# Engineering an antibody Fv against an actinomycete ferredoxin

Target, a ferredoxin from Actinomycetes (possibly one domain of the protein): MGTAPGPAEDAAPVQVVCATAGLLLDVPADTAILEAVRRAGLDVPVACGDGGCGACETRVLEGTPDHRDGLLTAEERAVGETMMICVSRSATPRLVLDL

Starting antibody Fv: VH: EVQLVQSGAEVKKPGASVKVSCKASGYTFTGYSMHWVRQAPGQGLEWIGGIWPSDGLKIYRRKFQGRVTMTADTSTSTVYMELSSLRSEDTAVYYCARELKYAYDYWGQGTLVTVSS VL: DVQVTQSPSSLSASVGDRVTITCRSSQSVLYKGGKNLLSWYLHKPGKAPQLLIYEASNRASGVPDRFSGSGSGTDFTLTISSLQPEDFATYYCMQSRTVPSTFGQGTKVEIK

In silico complex, binder last:
Amino acid sequence: MGTAPGPAEDAAPVQVVCATAGLLLDVPADTAILEAVRRAGLDVPVACGDGGCGACETRVLEGTPDHRDGLLTAEERAVGETMMICVSRSATPRLVLDL
Amino acid sequence: EVQLVQSGAEVKKPGASVKVSCKASGYTFTGYSMHWVRQAPGQGLEWIGGIWPSDGLKIYRRKFQGRVTMTADTSTSTVYMELSSLRSEDTAVYYCARELKYAYDYWGQGTLVTVSS
Amino acid sequence: DVQVTQSPSSLSASVGDRVTITCRSSQSVLYKGGKNLLSWYLHKPGKAPQLLIYEASNRASGVPDRFSGSGSGTDFTLTISSLQPEDFATYYCMQSRTVPSTFGQGTKVEIK
């Protein structure tokens, strides 16, 4: 093996509903939600790609994000009204996004 | 030469399921998404959904949510579409199509699925 | 869903004629980079559809020069400059700017 793994990667597949577009995405564990959404043809801005700039911030209509960004405050993460879909995952098996 | 070869015609009763295959050749299978489009008799073309064989990402039109399942087998370069709970309005020719530059540059020959009561 | 309307629904023409088909999208298909995400297909019964034009004006590989596409935003045209016997078919436009991708109703080009 080339390197020791970093922090445990417990990413799971997630079902993402794009509520406005009328799409259901079965997103694999190793595919970023942003990547899946963009491949489905939706325009979501990306700049930094690491969750620090806010370009991929997306409103969450249902479900609980697993936040991995470096931008939101602890209070904002706890509320879960938005998430950085370029890096964050889901604590629930399904997310409904305002996309 | 790119080719997409689909499985043969199917006749089904309402409530059954059908699974259509699409075998790809002549290109790097994992380099492109594959989509399914259908045409009911006397109607236009309707997109159903797509799959990315590289990582298994799948997208489905909400109209078909819960009834359609797409899979890909990279060892045989084959994609599958299964449609369940068939209704008479699902009678159509089903096409697989490869996506390039937001268009479908190669299509399978089509598979007629007939749902008759 | 974005509505895509073709005109005419059908037409009769002779070999050698210039044929023009229009496609109107209910929303702009203009994408970043100045690309109009509209494609044209030829379809004959019992055969696979064939891509003719992508990004409104680019001919797909192997498509003869007599096929050309034009337009921007919401209004698009497919032109066949000199109709050949193999061109009698149904033609479809498709917008792919806004998911789900949607097709026009089709234009049947028949021999006169």

Residues are numbered sequentially along each chain, without an antibody numbering scheme. All structures here are models, and every statement about binding is a prediction computed from a modeled interface rather than a measurement.

The site includes a target strand, Gly22 to Val27, and a helix with the loop that follows it. Heavy Lys58, Tyr60 and Arg62 form backbone hydrogen bonds along the strand with target Asp26, Leu24 and Gly22, respectively. Heavy Leu57 and Ile59 reach both strand and helix, while heavy Trp52 and Asp55 meet target Arg39 on the helix. Light Val99 lies against target Leu23, Gly41 and Leu42, and light Arg97 forms a salt bridge with target Asp43. Each mutant is made from and compared with the incumbent, the best design so far.

1. The edit is light K32I, in CDR-L1, where the lysine holds its positive charge close to that of target Arg38. Predicted affinity is much lower, and the starting design remains the incumbent. The mutant cannot be placed reliably on the target, so there are no contacts to explain the loss. Removing an apparent repulsion is not enough here, perhaps because a hydrophobic, branched side chain suits this loop poorly.

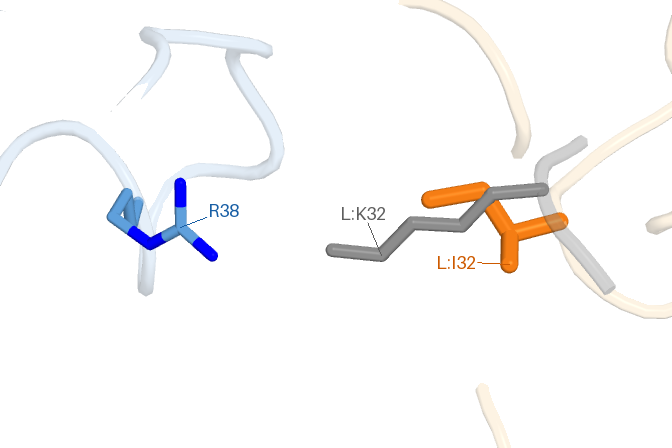
Light K32I is shown with target Arg38, with the old side chain in gray, the new one in orange and the target in blue. Dashes in these pictures mark polar contacts in a single prediction; the discussion ignores those that don't recur across predictions.

2. Heavy Y102H changes a CDR-H3 tyrosine that has no consistent contact with the target. The edit is predicted to be advantageous, and this mutant becomes the incumbent. Histidine makes no lasting contact either, and heavy Asp55 ceases to lie against target Pro28. These contacts do not explain the gain.

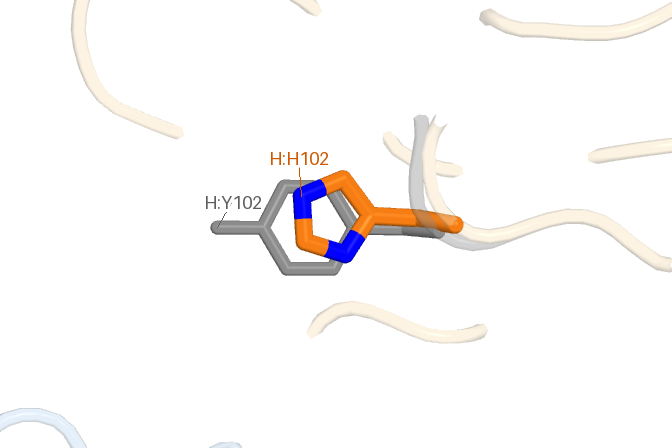
Heavy Y102H is shown with no target residue near enough to be drawn.

3. In CDR-H2, heavy W52F replaces a tryptophan that rests against target Arg39. This edit is expected to help and is carried forward alongside heavy Y102H. Phenylalanine keeps the arginine contact, and heavy Ile59 now also reaches target Leu23. An aromatic face is a good partner for the flat, charged end of arginine, and the smaller ring may preserve that pairing while letting neighboring residues settle closer to the strand.

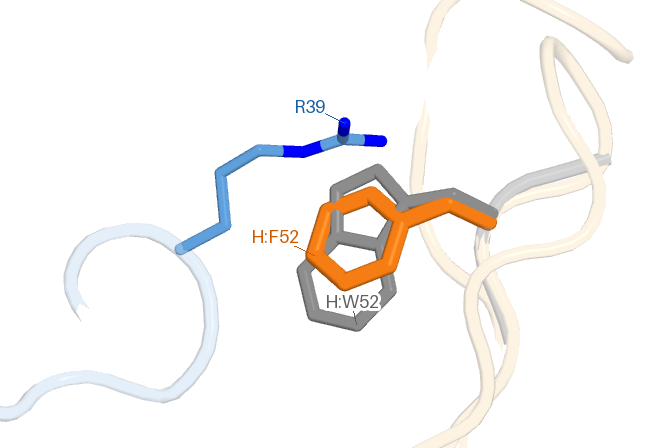
Heavy W52F is shown beside target Arg39.

4. Heavy K58A shortens a CDR-H2 lysine that both lies against target Asp26 and shares a backbone hydrogen bond with it. The change is computed to be unfavorable, so lysine stays. Alanine retains the backbone bond but loses the packing, while heavy Tyr60 gains a hydrogen bond and packing with target Asp26. Those additions apparently fail to make up for a long, positive side chain next to an acidic residue.

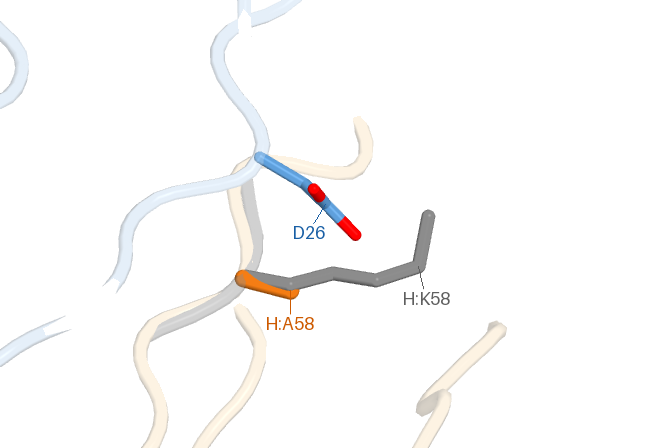
Heavy K58A appears with target Asp26.

5. Heavy F52N puts a small polar amide in place of the ring that contacts target Arg39. It is predicted to be severely damaging, and the incumbent is unchanged. The model offers no dependable binding arrangement for this mutant. A plausible reason is that asparagine lacks the broad surface that either aromatic residue presents to the arginine.

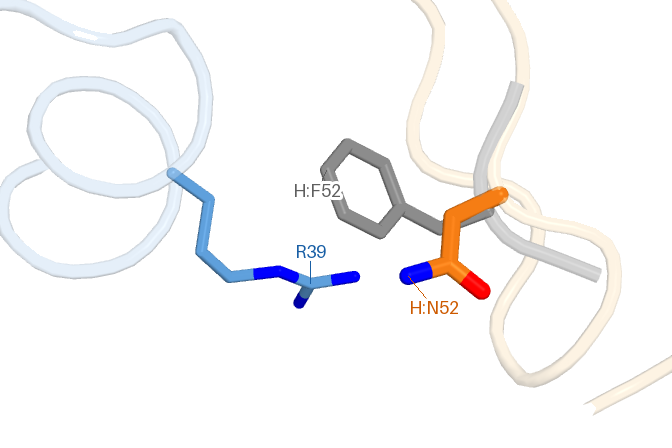
Heavy F52N is drawn with target Arg39.

6. Heavy F52L exchanges the same ring, the partner of target Arg39, for an aliphatic side chain. Predicted affinity is lower, and phenylalanine is retained. The Fv takes up a different pose, in which the leucine only grazes target Ala74 and Arg77. Hydrophobic character alone seems insufficient to hold the original arrangement, which suggests that the flat aromatic shape matters.

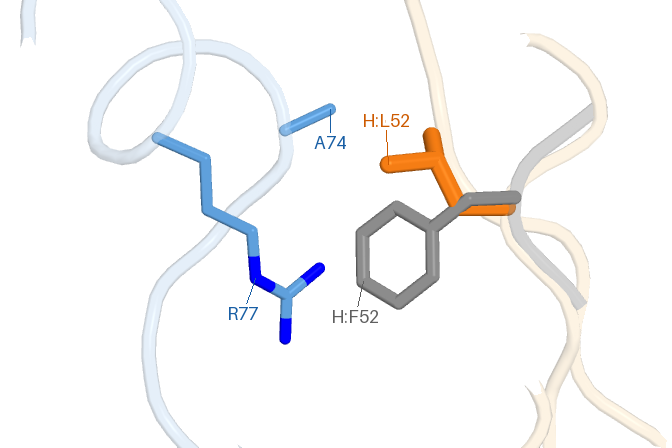
Heavy F52L is shown near target Ala74 and Arg77, with the earlier binder superimposed on the mutant's pose.

7. Heavy L57A trims a CDR-H2 leucine that touches target Val27, Pro28, Ala36 and Arg39. The edit is predicted to be tolerated, with about the same affinity, and is not adopted. The pose changes, however, leaving the alanine in marginal contact with target His67 and Arg77. Because the comparison is between different interfaces, it does not show that leucine is dispensable at the original site.

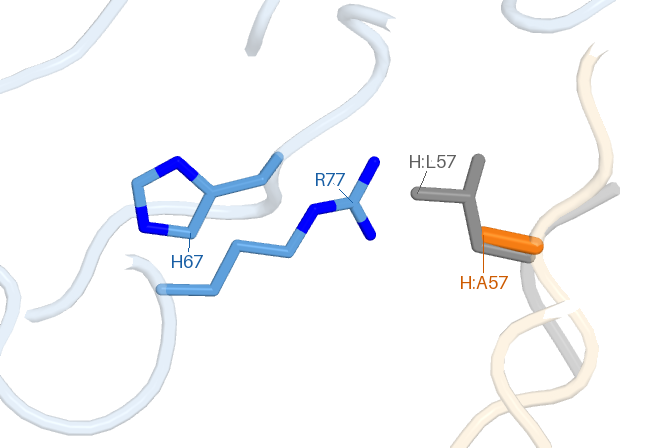
Heavy L57A is shown near target His67 and Arg77, with the earlier binder overlaid on the mutant's pose.

8. In CDR-L3, light P100L replaces a proline that just brushes target Ala21. Predicted affinity is higher, and the edit joins heavy Y102H and W52F in the incumbent. The leucine rests on target Leu23, already a partner of heavy Trp47, heavy Ile59 and light Val99. Light Arg97 gains a hydrogen bond to the backbone of target Gly41, and light Val99 trades its contact with that glycine for packing and a backbone hydrogen bond with target Ala40. The benefit probably reflects a fuller hydrophobic cluster, and perhaps also a loop that fits better without the backbone constraint of proline.

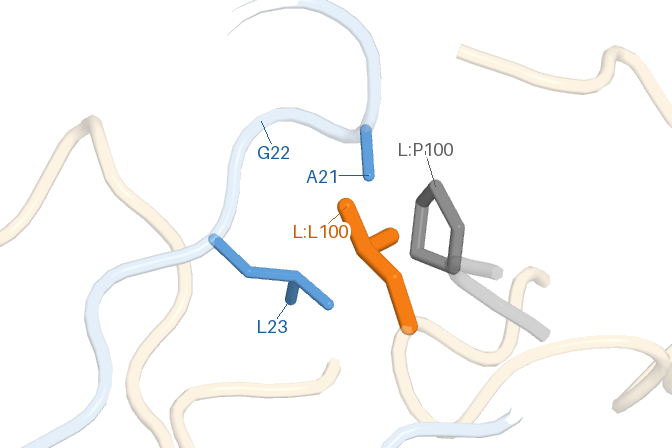
Light P100L appears with target Ala21, Gly22 and Leu23.

9. Heavy L100E introduces a negative charge into CDR-H3, at a leucine with no persistent target contact. Predicted affinity is essentially unchanged, and the incumbent keeps its leucine. The glutamate also finds no regular partner on the target, which may be why so large a chemical change has so little effect.

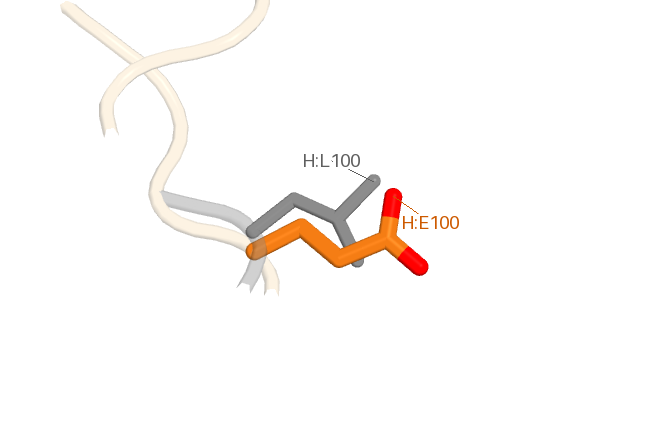
Heavy L100E is shown with no target residue within drawing range.

10. Light T98W places a bulky ring in CDR-L3, where threonine sits against target Leu42. The edit is expected to hurt badly and is discarded. Tryptophan makes no consistent target contact. Light Arg97 loses its hydrogen bond to target Gly41, and light Val99 loses its backbone bond and packing with target Ala40, touching target Ala21 and Leu42 instead. The ring probably cannot fit where threonine does and shifts the loop away from the end of the helix.

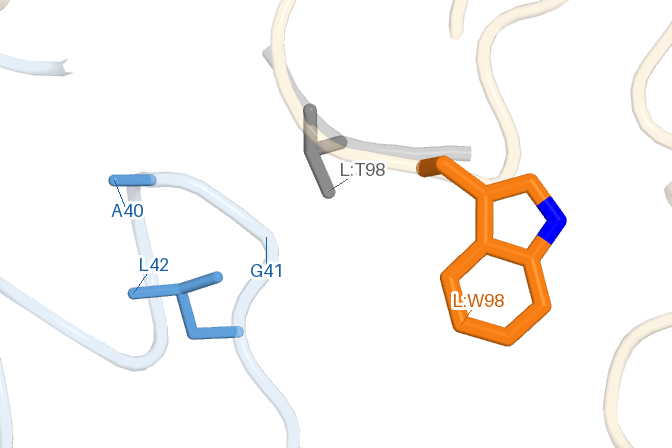
Light T98W is drawn with target Ala40, Gly41 and Leu42.

11. Light T98V keeps the branched shape of the threonine next to target Leu42 but swaps its hydroxyl for a methyl group. This mutant is computed to be unfavorable, so threonine remains. Valine makes only glancing contact with target Ala40, Gly41 and Leu42. Size alone therefore seems not to account for both edits at this position. The hydroxyl may help set the loop's shape, although it shows no hydrogen bond to the target.

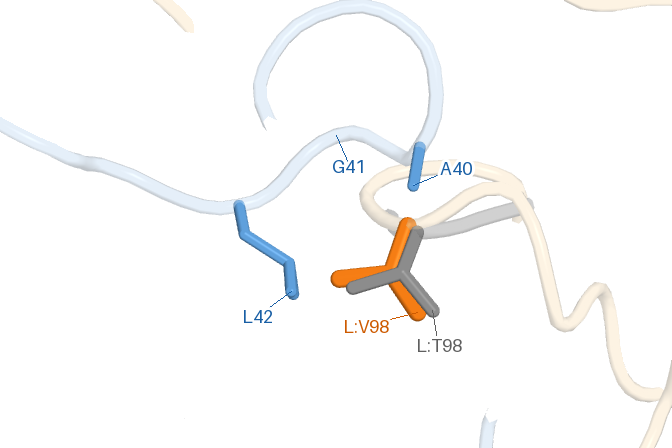
Light T98V is shown beside target Ala40, Gly41 and Leu42.

12. Heavy F52A cuts the side chain facing target Arg39 back to a methyl group. Predicted affinity is far lower, and the incumbent stands. No trustworthy placement of the Fv emerges. Together with the asparagine and leucine mutants, this result supports the inference that an aromatic ring here helps anchor the antibody on the arginine.

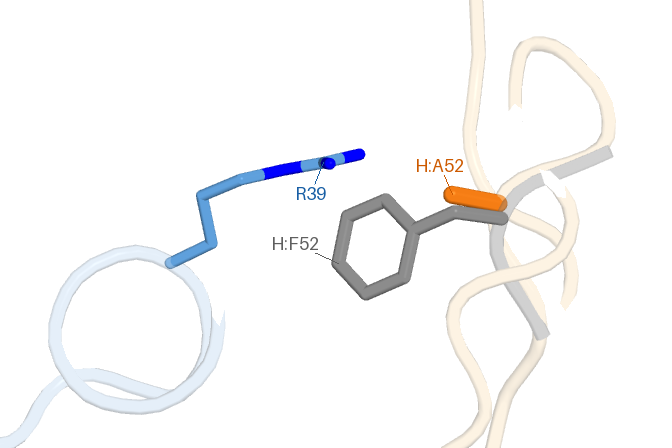
Heavy F52A appears with target Arg39.

13. Heavy D55Y replaces a CDR-H2 aspartate that forms a hydrogen bond with target Thr31 and a salt bridge with target Arg39. The edit is predicted to be strongly damaging and is not kept. In a different pose, the tyrosine lies against target Val17 and Ala19 and hydrogen-bonds to target Arg94. Lost charge or added bulk could each upset the original interface, and this mutant cannot distinguish between them.

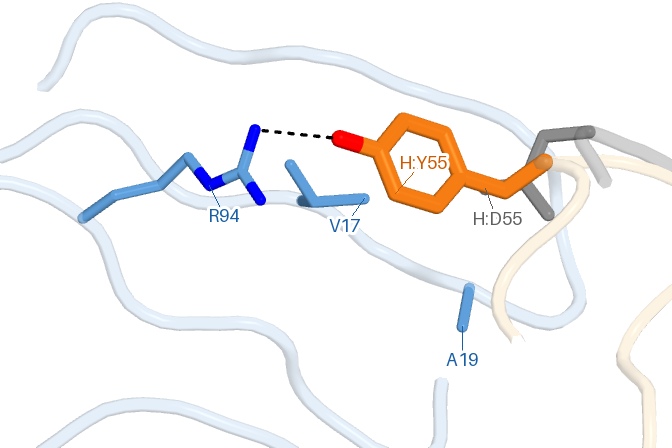
Heavy D55Y is shown with target Val17, Ala19 and Arg94, with the earlier binder superimposed on the mutant's pose.

14. Heavy D55N substitutes a neutral residue of nearly the same shape for the aspartate that links target Thr31 and Arg39. The result is computed to be highly unfavorable, and aspartate stays. The Fv again moves, and the asparagine only skims target Val17 and Ala19. Since asparagine can form hydrogen bonds but no salt bridge, the negative charge is the likely requirement.

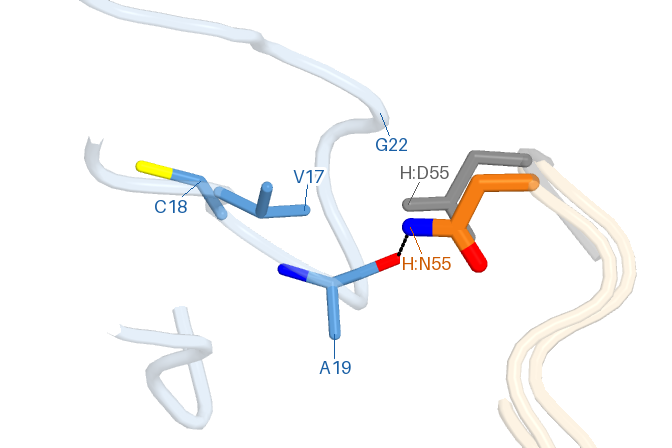
Heavy D55N is shown with target Val17, Cys18, Ala19 and Gly22, with the earlier binder overlaid on the mutant's pose.

15. Heavy K58T puts a short, branched residue in place of the lysine that pairs with and leans on target Asp26. Predicted affinity is much lower, so the edit is dropped. The mutant has no reliably modeled position on the target. Threonine generally suits strands, but like alanine it lacks the reach and charge of lysine, which may underlie both losses. The contacts do not reveal why threonine fares worse.

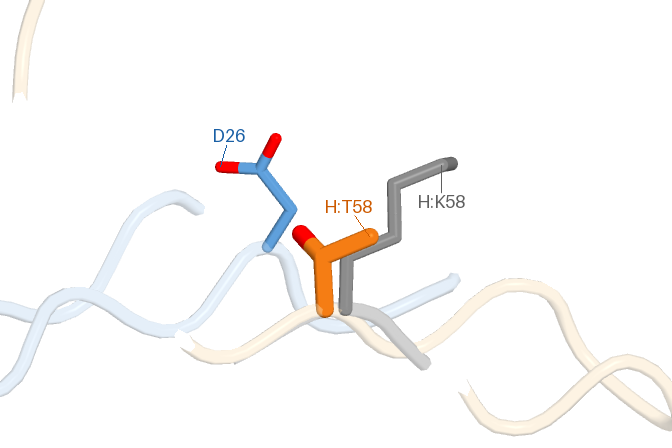
Heavy K58T is shown with target Asp26, with the mutant superimposed on the earlier design's pose.

16. Heavy D55S offers a small hydroxyl side chain in place of the carboxylate that engages target Thr31 and Arg39. It is expected to hurt greatly, and the incumbent is retained. The pose differs, with serine touching target Ala19 and hydrogen-bonding to its backbone. Large, similarly sized and small neutral replacements all give up the original arrangement, which points to the lost salt bridge as their common cause.

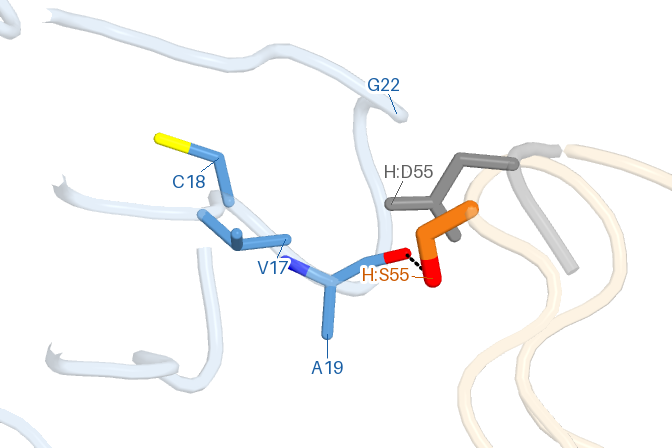
Heavy D55S is shown with target Val17, Cys18, Ala19 and Gly22, with the earlier binder aligned to the mutant's pose.

The best design overall is mutant 8, which carries heavy Y102H, heavy W52F and light P100L. Its predicted affinity is much higher than that of the starting Fv, and its interface is modeled with confidence.

Final design: VH: EVQLVQSGAEVKKPGASVKVSCKASGYTFTGYSMHWVRQAPGQGLEWIGGIFPSDGLKIYRRKFQGRVTMTADTSTSTVYMELSSLRSEDTAVYYCARELKHAYDYWGQGTLVTVSS VL: DVQVTQSPSSLSASVGDRVTITCRSSQSVLYKGGKNLLSWYLHKPGKAPQLLIYEASNRASGVPDRFSGSGSGTDFTLTISSLQPEDFATYYCMQSRTVLSTFGQGTKVEIK

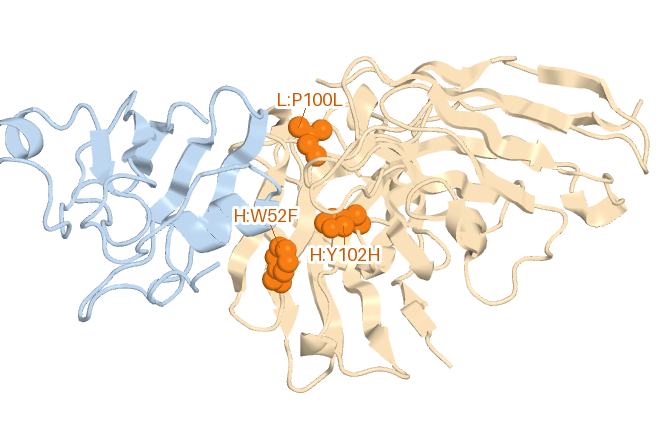
The final complex is shown with the target in pale blue, the binder in pale orange and the side chains that differ from the start as orange spheres.

Against this target, the predictions favor a binder that meets target Arg39 with both an aromatic ring and a negative charge. Phenylalanine is the best residue tried at heavy 52, and aspartate at heavy 55 supplies the salt bridge while also bonding to target Thr31. Along the target strand, the modeled interface uses backbone pairing through heavy 58, 60 and 62, with the long, positive lysine preferred at heavy 58 beside target Asp26.

The predictions also favor hydrophobic cover for target Leu23, where light Leu100 joins light Val99, heavy Trp47 and heavy Ile59. Threonine is preferred at light 98, between light Arg97 and Val99, which engage the target from Ala40 to Asp43. Heavy Leu57 spans strand and helix, although its necessity is unresolved. Histidine at heavy 102 and lysine at light 32 are favored for reasons the contacts leave open, and heavy 100 accepts either leucine or glutamate. The changes to avoid, on these predictions, are removing the ring at heavy 52, neutralizing heavy 55, shortening heavy 58, placing tryptophan or valine at light 98, and putting isoleucine at light 32.